CutA is a small bacterial protein associated with tolerance to divalent cations. The target sequence was: MSNVTARTAIIVYMTASSDAEAKHIADALITEQLAACCNICPGIRSIYMWEGKLCDEKEVLLLIKSFEDCFDALAKKIKSLHSYKVPEIIAVPLTKGDEAYLRWMEEVVPSKP

The site combined a helical face (A20, E21, H24, L81), a strand region (Y48, W50, K53, E57, E59) and loops that included S17, S18 and H82 to V86.

The starting design, an 84-residue minibinder, was: GEVNVELLLEFMEFLKKNPQPLRSSGEAREKYKKLLKEFDEKYGLDRDDVYEIYRAFIIEKKSPKEVKELFEKLVEEAKAKQNQ

Structure prediction before any mutation:
């Protein structure tokens, strides 16, 4: 499997505390070619348990289009910029995508070793 | 300068000890939220404004003087919004 040439495209889900934080992180990921595109979705509401307390927070969701081979570098960059000690950074693989769009993604996001 | 910076200085001291205050210890998270509320109540600065101060100080590592100048600019911008 180490000789597979096809890259696996992924969508990384990330949440941020504000629009400004989301934009700052998105700009960095795009500029450093760690992602092809970031969709910024304001106005989400997150319900979760943290340290035994029920939390209800307003957050901003990022949908980050990238590749599996970039995930570690992408996550490291996010952590260096994020105001969260434990940021949400999770990914799902794309099972299908328009060929032209995926080709463009490969052009703008170089492989990471 | 002329703008009272006592809250800003408190925030910067807090951030030195808690550079990633959210999704962190409950104590740090609650203090950060209280400071957010104070910035809003005293100056009309919202979460995006406070993040810009955080970014300047923690991420970009700008000097206290530069952070103070940013804060004063944000306060003036917030005052302009209130008059509309």
């Amino acid at each position: 499997m180490s000789n597979v040439t096809a890259r696996t495209a992924i969508i990384v889900y990330m949440t941020a505390s504000s629009d400004a934080e989301a934009k700052h992180i998105a700009d960095a990921l795009i500029t450093e070619q760690l992602a092809a595109c970031c969709n910024i979705c304001p106005g989400i509401r997150s319900i979760y348990m943290w340290e035994g307390k029920l939390c209800d927070e307003k957050e901003v969701l990022l949908l980050i289009k990238s590749f599996e081979d970039c995930f570690d570098a992408l996550a490291k960059k996010i952590k260096s910029l994020h105001s969260y000690k434990v940021p949400e950074i999770i990914a799902v693989p794309l099972t299908k995508g328009d060929e032209a769009y995926l080709r463009w993604m490969e052009e703008v996001v170089p492989s990471k070793p | 300068g002329e703008v009272n910076v006592e809250l800003l200085l408190e925030f910067m001291e807090f951030l030195k000890k808690n550079p990633q205050p959210l999704r962190s210890s409950g104590e740090a998270r609650e203090k950060y939220k209280k400071l957010l509320k104070e910035f809003d109540e005293k100056y009309g600065l919202d979460r995006d404004d406070v993040y810009e101060i955080y970014r300047a100080f923690i991420i970009e590592k700008k000097s206290p003087k530069e952070v103070k100048e940013l804060f004063e600019k944000l306060v003036e911008e917030a005052k302009a919004k209130q008059n509309q």

None of these binders was made or assayed, so all structures and binding effects are computed predictions. Each trial was compared with the parent sequence, the best design up to that point. Swaps always refer to binder residues, and the partners they contact belong to the target.

## Trial 1

Q20→H/R23→K/R47→Y altered Q20, which hydrogen-bonded to the target's H82 backbone; R23, which formed a salt bridge with E59; and R47, which bonded to the S17 and K58 backbones. The variant came out far behind in the prediction, with no reliable binding pose. Disturbing several polar anchors together may have been responsible.

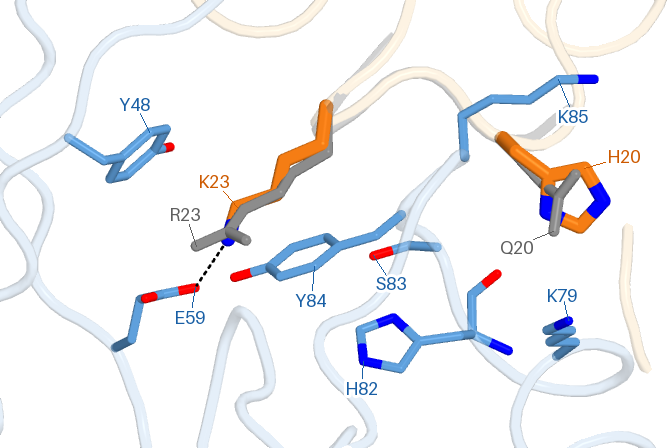
R23→K and Q20→H near target Y48, E59 and H82 to K85, with old side chains gray, new ones orange and target residues blue. Each close-up shows one of several predicted models, with close polar atoms joined by dashes; the text follows the consensus of the predictions, so the two can differ.

## Trial 2

In G26→I/R47→K/R55→W, the glycine had offered only a backbone hydrogen bond to target E51, R47 had held the S17 and K58 backbones, and R55 had bonded to H24. Computed binding went up, and all three swaps were carried forward. I26 added packing against E51 and K53, K47 kept the S17 bond and lay against S18, and W55 reached L81 while retaining H24. Binder E30 and E52 also gained polar contacts with target K53 and H24, respectively. Greater nonpolar burial probably helped, though no swap was isolated.

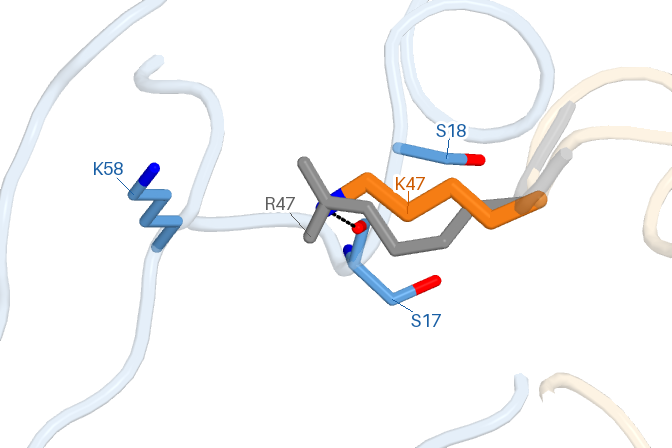
R47→K beside target S17, S18 and K58.

## Trial 3

L22→N/K47→R replaced a leucine that paired its backbone with target S83 and K85 and rested on Y84, along with the lysine at S17 and S18. The pair was predicted to impair binding. N22 added a hydrogen bond to S83 and R47 reached the K58 backbone, but binder R23 lost its hold on target Y48 and V86. The new bonds may not have repaid that disturbance.

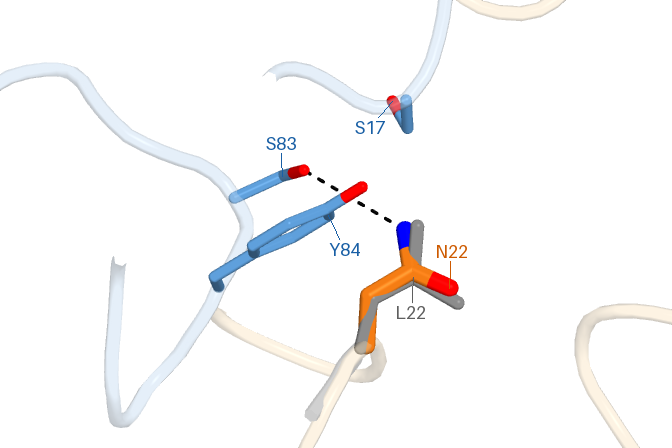
L22→N with target S17, S83 and Y84.

## Trial 4

Before R29→E/E52→D/I59→F, R29 formed a salt bridge with target E57, E52 bonded to and lay against H24, and I59 touched L81. The result was a predicted loss. E29 put a negative charge near E57, D52 kept the bond but not the packing, and F59 found no new partner. Repulsion and the shorter acid were both plausible causes.

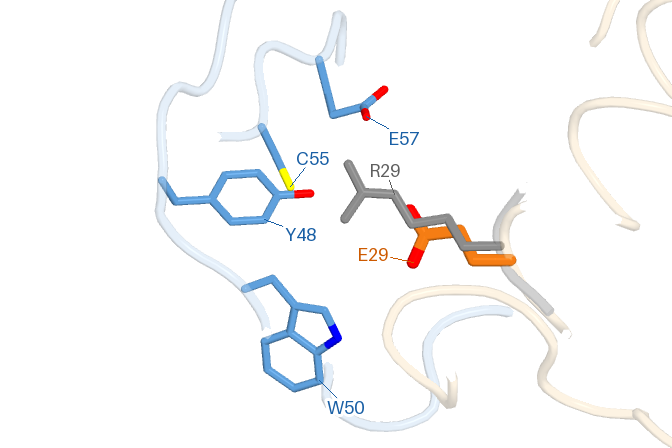
R29→E among target Y48, W50, C55 and E57.

## Trial 5

Q20→A/D48→E/E52→V changed the residues that hydrogen-bonded, respectively, to the target backbone at K79, H82 and Y84, to the backbone at D19 and A20, and to H24. Computed binding fell sharply, and no dependable pose emerged. Alanine and valine side chains cannot make such bonds, and glutamate may have overreached, but the effects could not be separated.

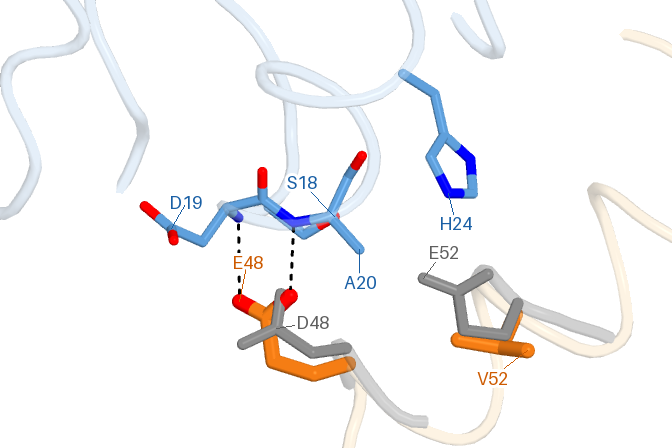
D48→E and E52→V near target S18, D19, A20 and H24.

## Trial 6

D48→F changed only the aspartate that bonded to the target's D19 and A20 backbone, close to the like-charged D19 side chain. This was expected to reduce affinity greatly, and the model could not place the binder with confidence. Backbone NH groups at the start of a helix welcome a small carboxylate, and a phenyl ring presumably could not take over that capping role.

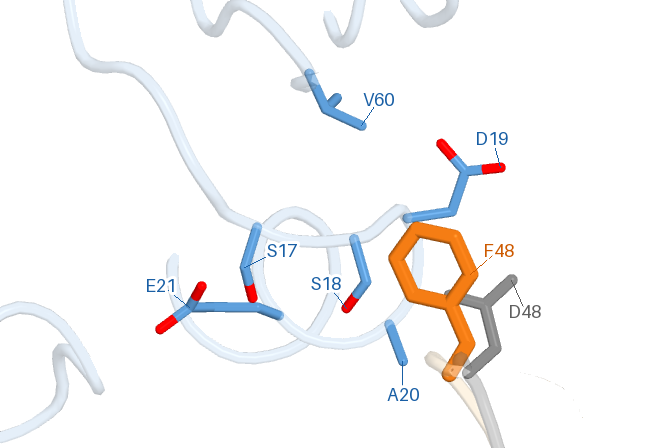
D48→F, laid onto the parent's pose, with target S17 to E21 and V60.

## Trial 7

I26→M exchanged a branched side chain lying against target E51 and K53 for a flexible one. Predicted binding was essentially unchanged, and isoleucine stayed. M26 preserved those contacts and the backbone bond while also touching W50, suggesting that either medium-sized hydrophobic residue suited this surface.

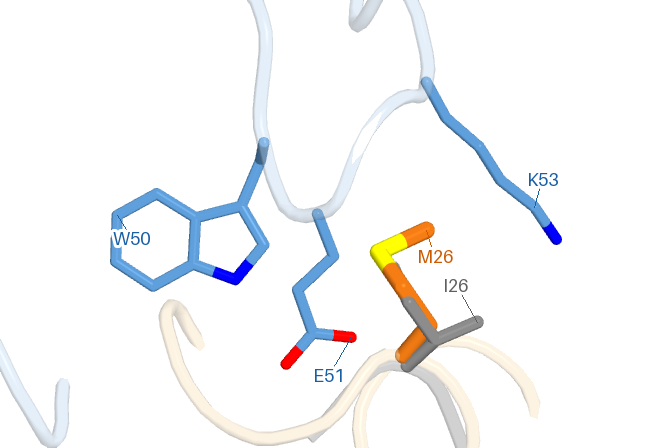
I26→M against target W50, E51 and K53.

## Trial 8

K33→Y replaced the lysine in a salt bridge with target E57. The variant came out level in the prediction and was not adopted. Y33 hydrogen-bonded to E57 and lay against it, apparently a fair substitute for the charge pair.

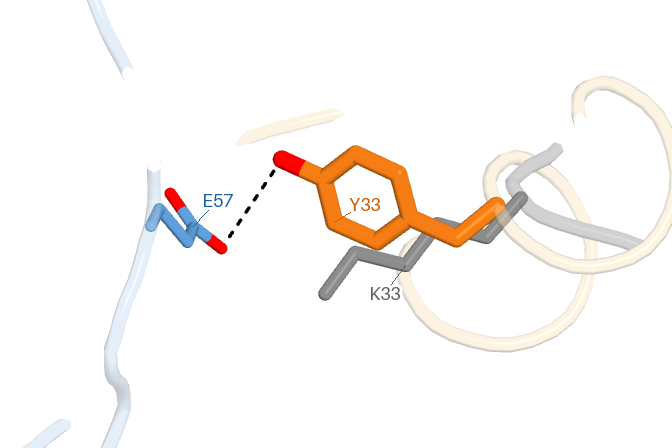
K33→Y next to target E57.

## Trial 9

R23→A/I26→W/K47→Y involved the arginine that paired with target E59 and lay across Y48, W50 and Y84, the isoleucine on E51 and K53, and the lysine at S17. A large predicted loss followed, without a credible pose. Removing the well-connected arginine was a likely cause, although either new ring might also have fitted poorly.

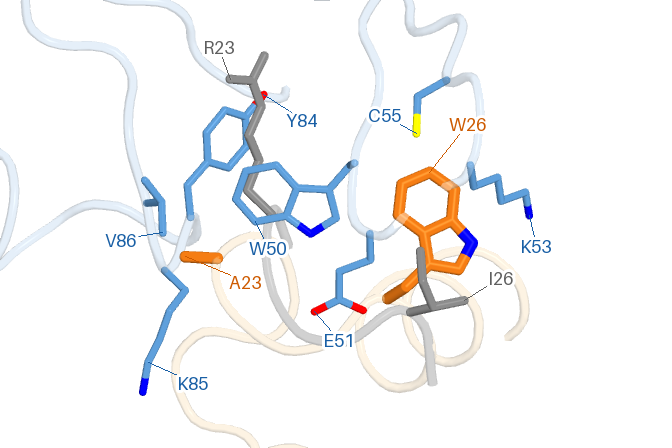
R23→A and I26→W, laid onto the parent's pose, near target W50, E51, K53 and Y84 to V86.

## Trial 10

Y51→I/Y54→H replaced one tyrosine resting on target A20, E21 and H24 and another on S83. Computed binding hardly moved, so the parent sequence stood. I51 covered only A20 and E21, while H54 still met S83. Binder W55 lost its bond to H24 but touched target I25, which perhaps offset the change.

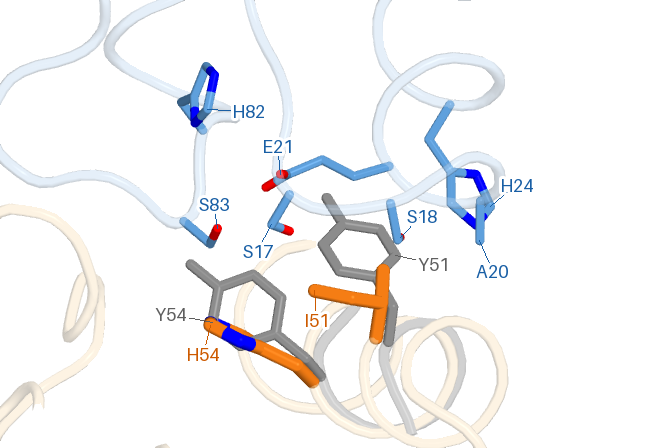
Y51→I and Y54→H with target A20, E21, H24, H82 and S83.

## Trial 11

R29→M removed the arginine that formed a salt bridge with target E57. The swap was predicted to improve binding and entered the parent sequence. M29 settled against W50 instead. With binder K33 also serving E57, nonpolar contact with the indole ring was probably worth more than the extra charge pair.

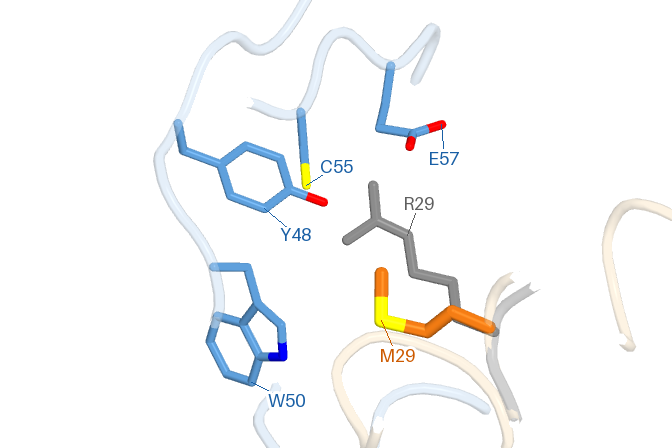
R29→M near target Y48, W50, C55 and E57.

## Trial 12

E52→D shortened the acid that bonded to and rested on target H24. It came out far behind in the prediction. D52 retained the bond without the packing, and binder I26 lost its backbone bond to target E51. The shorter reach may have shifted the binder, though the contacts hardly explained so large an effect.

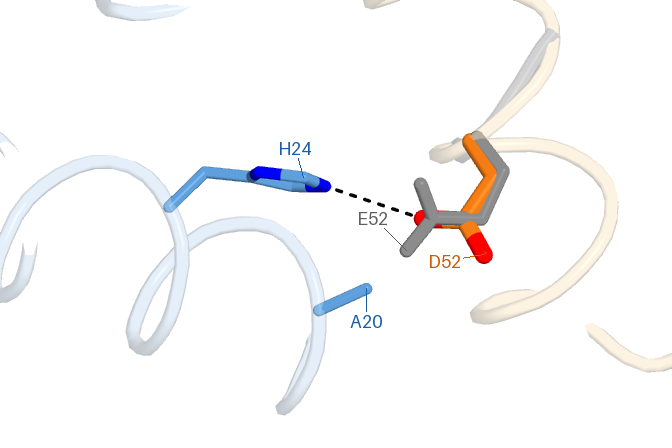
E52→D beside target A20 and H24.

## Trial 13

E52→K reversed the charge of the same partner of target H24. Computed binding went down, and K52 had no persistent contact with the target. Together with the aspartate result, this suggested that both glutamate's length and its carboxylate suited the histidine.

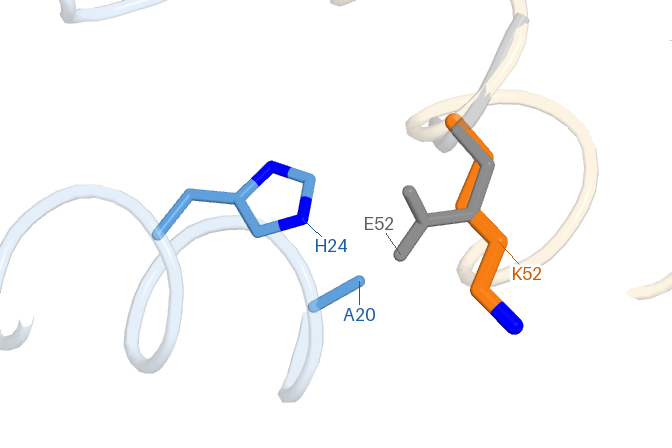
E52→K with target A20 and H24.

## Trial 14

Y51→F took the hydroxyl off the ring lying on target A20, E21 and H24. This was expected to enhance affinity, and it was kept. F51 touched the same residues, so the contacts offered no explanation. Possibly the hydroxyl, no longer bonded to H24 since trial 2, had been costly to bury.

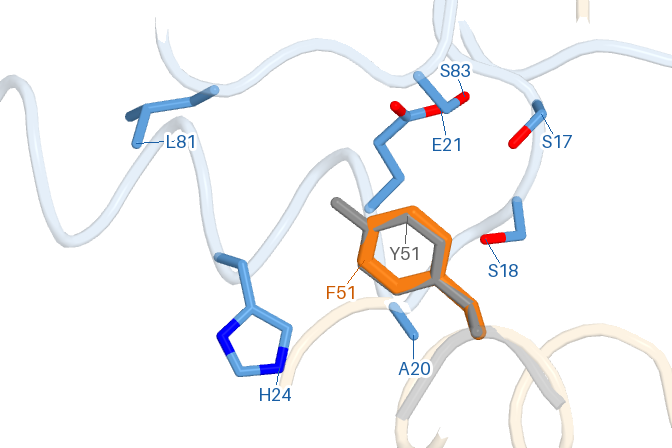
Y51→F over target A20, E21 and H24.

## Trial 15

P21→A altered a loop proline that only grazed target S83. The predicted loss was large. A21 was equally peripheral, and binder Q20 and I26 even gained contacts, so the interface did not account for it. Proline may have stiffened the binding loop in a useful shape.

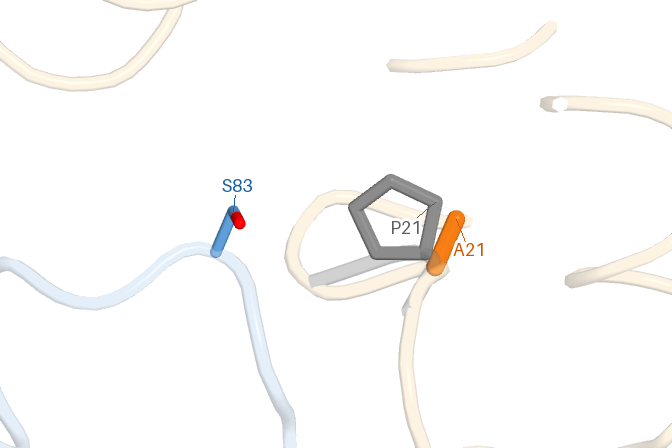
P21→A near target S83.

## Trial 16

Q20→K/D48→M/I59→V replaced the glutamine bonded to the target's K79, H82 and Y84 backbones, the aspartate at D19 and A20, and the isoleucine on L81. These swaps were predicted to impair binding severely. K20 lost the Y84 bond, M48 merely touched A20, and V59 scarcely reached L81. Losing the helix cap probably contributed, as trial 6 had suggested.

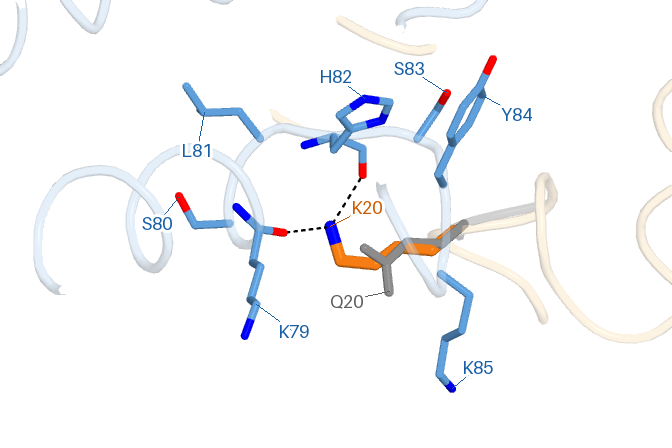
Q20→K along target K79 to K85.

## Trial 17

M29→F put a ring in place of the methionine on target W50. The variant came out behind in the prediction. F29 lay against E57 rather than W50, suggesting that hydrophobicity alone was insufficient and that methionine's flexibility let it reach the tryptophan.

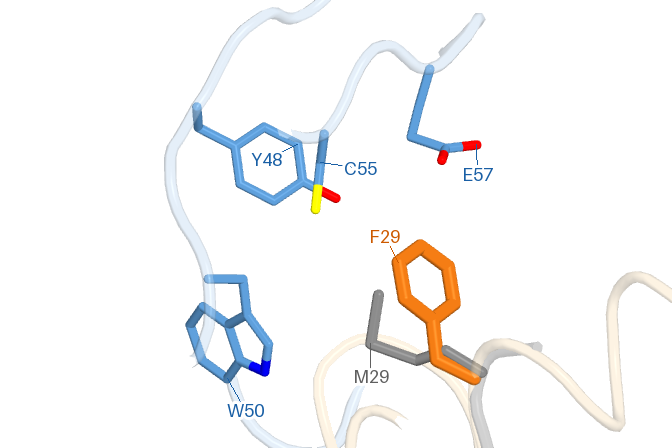
M29→F among target Y48, W50, C55 and E57.

## Trial 18

F51→I replaced the ring covering target A20, E21 and H24. There was no appreciable predicted change, and phenylalanine remained. As in trial 10, I51 gave up H24, while binder W55 traded its H24 bond for contact with target I25. The position seemed to need a nonpolar side chain more than an aromatic one.

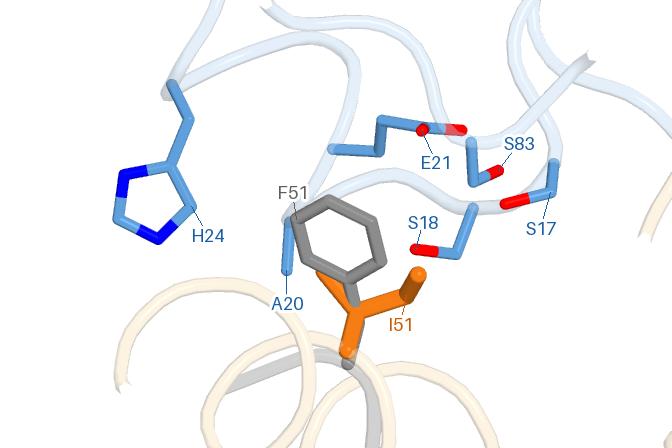
F51→I near target A20, E21 and H24.

## Trial 19

L22→G/Y54→W removed the leucine side chain from target Y84 and enlarged the ring on S83. The pair gave a predicted gain and was retained. G22 kept the backbone bonds to S83 and K85, W54 covered H82 as well as S83, and binder Q20, R23 and I26 all added packing, although W55 lost its H24 bond. Glycine may have let the loop settle closer, or the larger ring may have supplied the benefit.

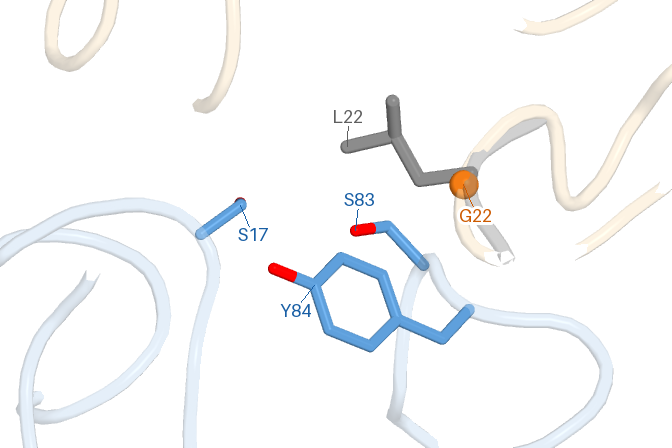
L22→G with target S17, S83 and Y84.

## The resulting design

The best design overall came from trial 19 and carried L22→G/G26→I/R29→M/R47→K/Y51→F/Y54→W/R55→W. It had a confidently modelled interface and came out far ahead of the start in the prediction.

Its sequence was: GEVNVELLLEFMEFLKKNPQPGRSSIEAMEKYKKLLKEFDEKYGLDKDDVFEIWWAFIIEKKSPKEVKELFEKLVEEAKAKQNQ

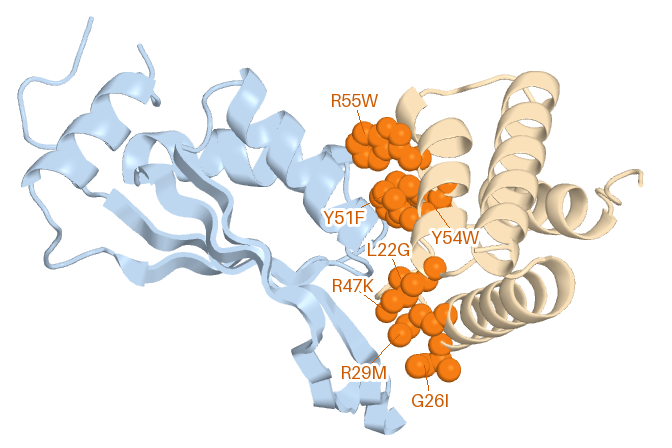
The final complex, with the target pale blue, the binder pale orange and side chains that differ from the start as orange spheres.

The predictions favored polar anchors flanked by nonpolar packing. In the binder loop, Q20 and the backbone of position 22 held the target's H82 to K85 stretch, P21 probably maintained the loop's shape, and R23 paired with target E59 while lying across its aromatic residues. On the binder's third helix, the preferred anchors were a short acid at 48 for the target's D19 and A20 backbone and a glutamate at 52 for H24, with K47 bonding to the S17 and K58 backbones. Support for Q20, R23 and K47 came only from combined swaps.

Around these anchors, the model favored isoleucine or methionine at binder position 26, methionine at 29 against target W50, and phenylalanine or isoleucine at 51. Tryptophans at 54 and 55 covered target H82, S83, H24 and L81, though neither was tried alone, and position 33 accepted lysine or tyrosine opposite E57. The changes to avoid, on these predictions, were replacing P21 or D48, shortening E52 or reversing its charge, and placing phenylalanine, or probably an acid, at 29.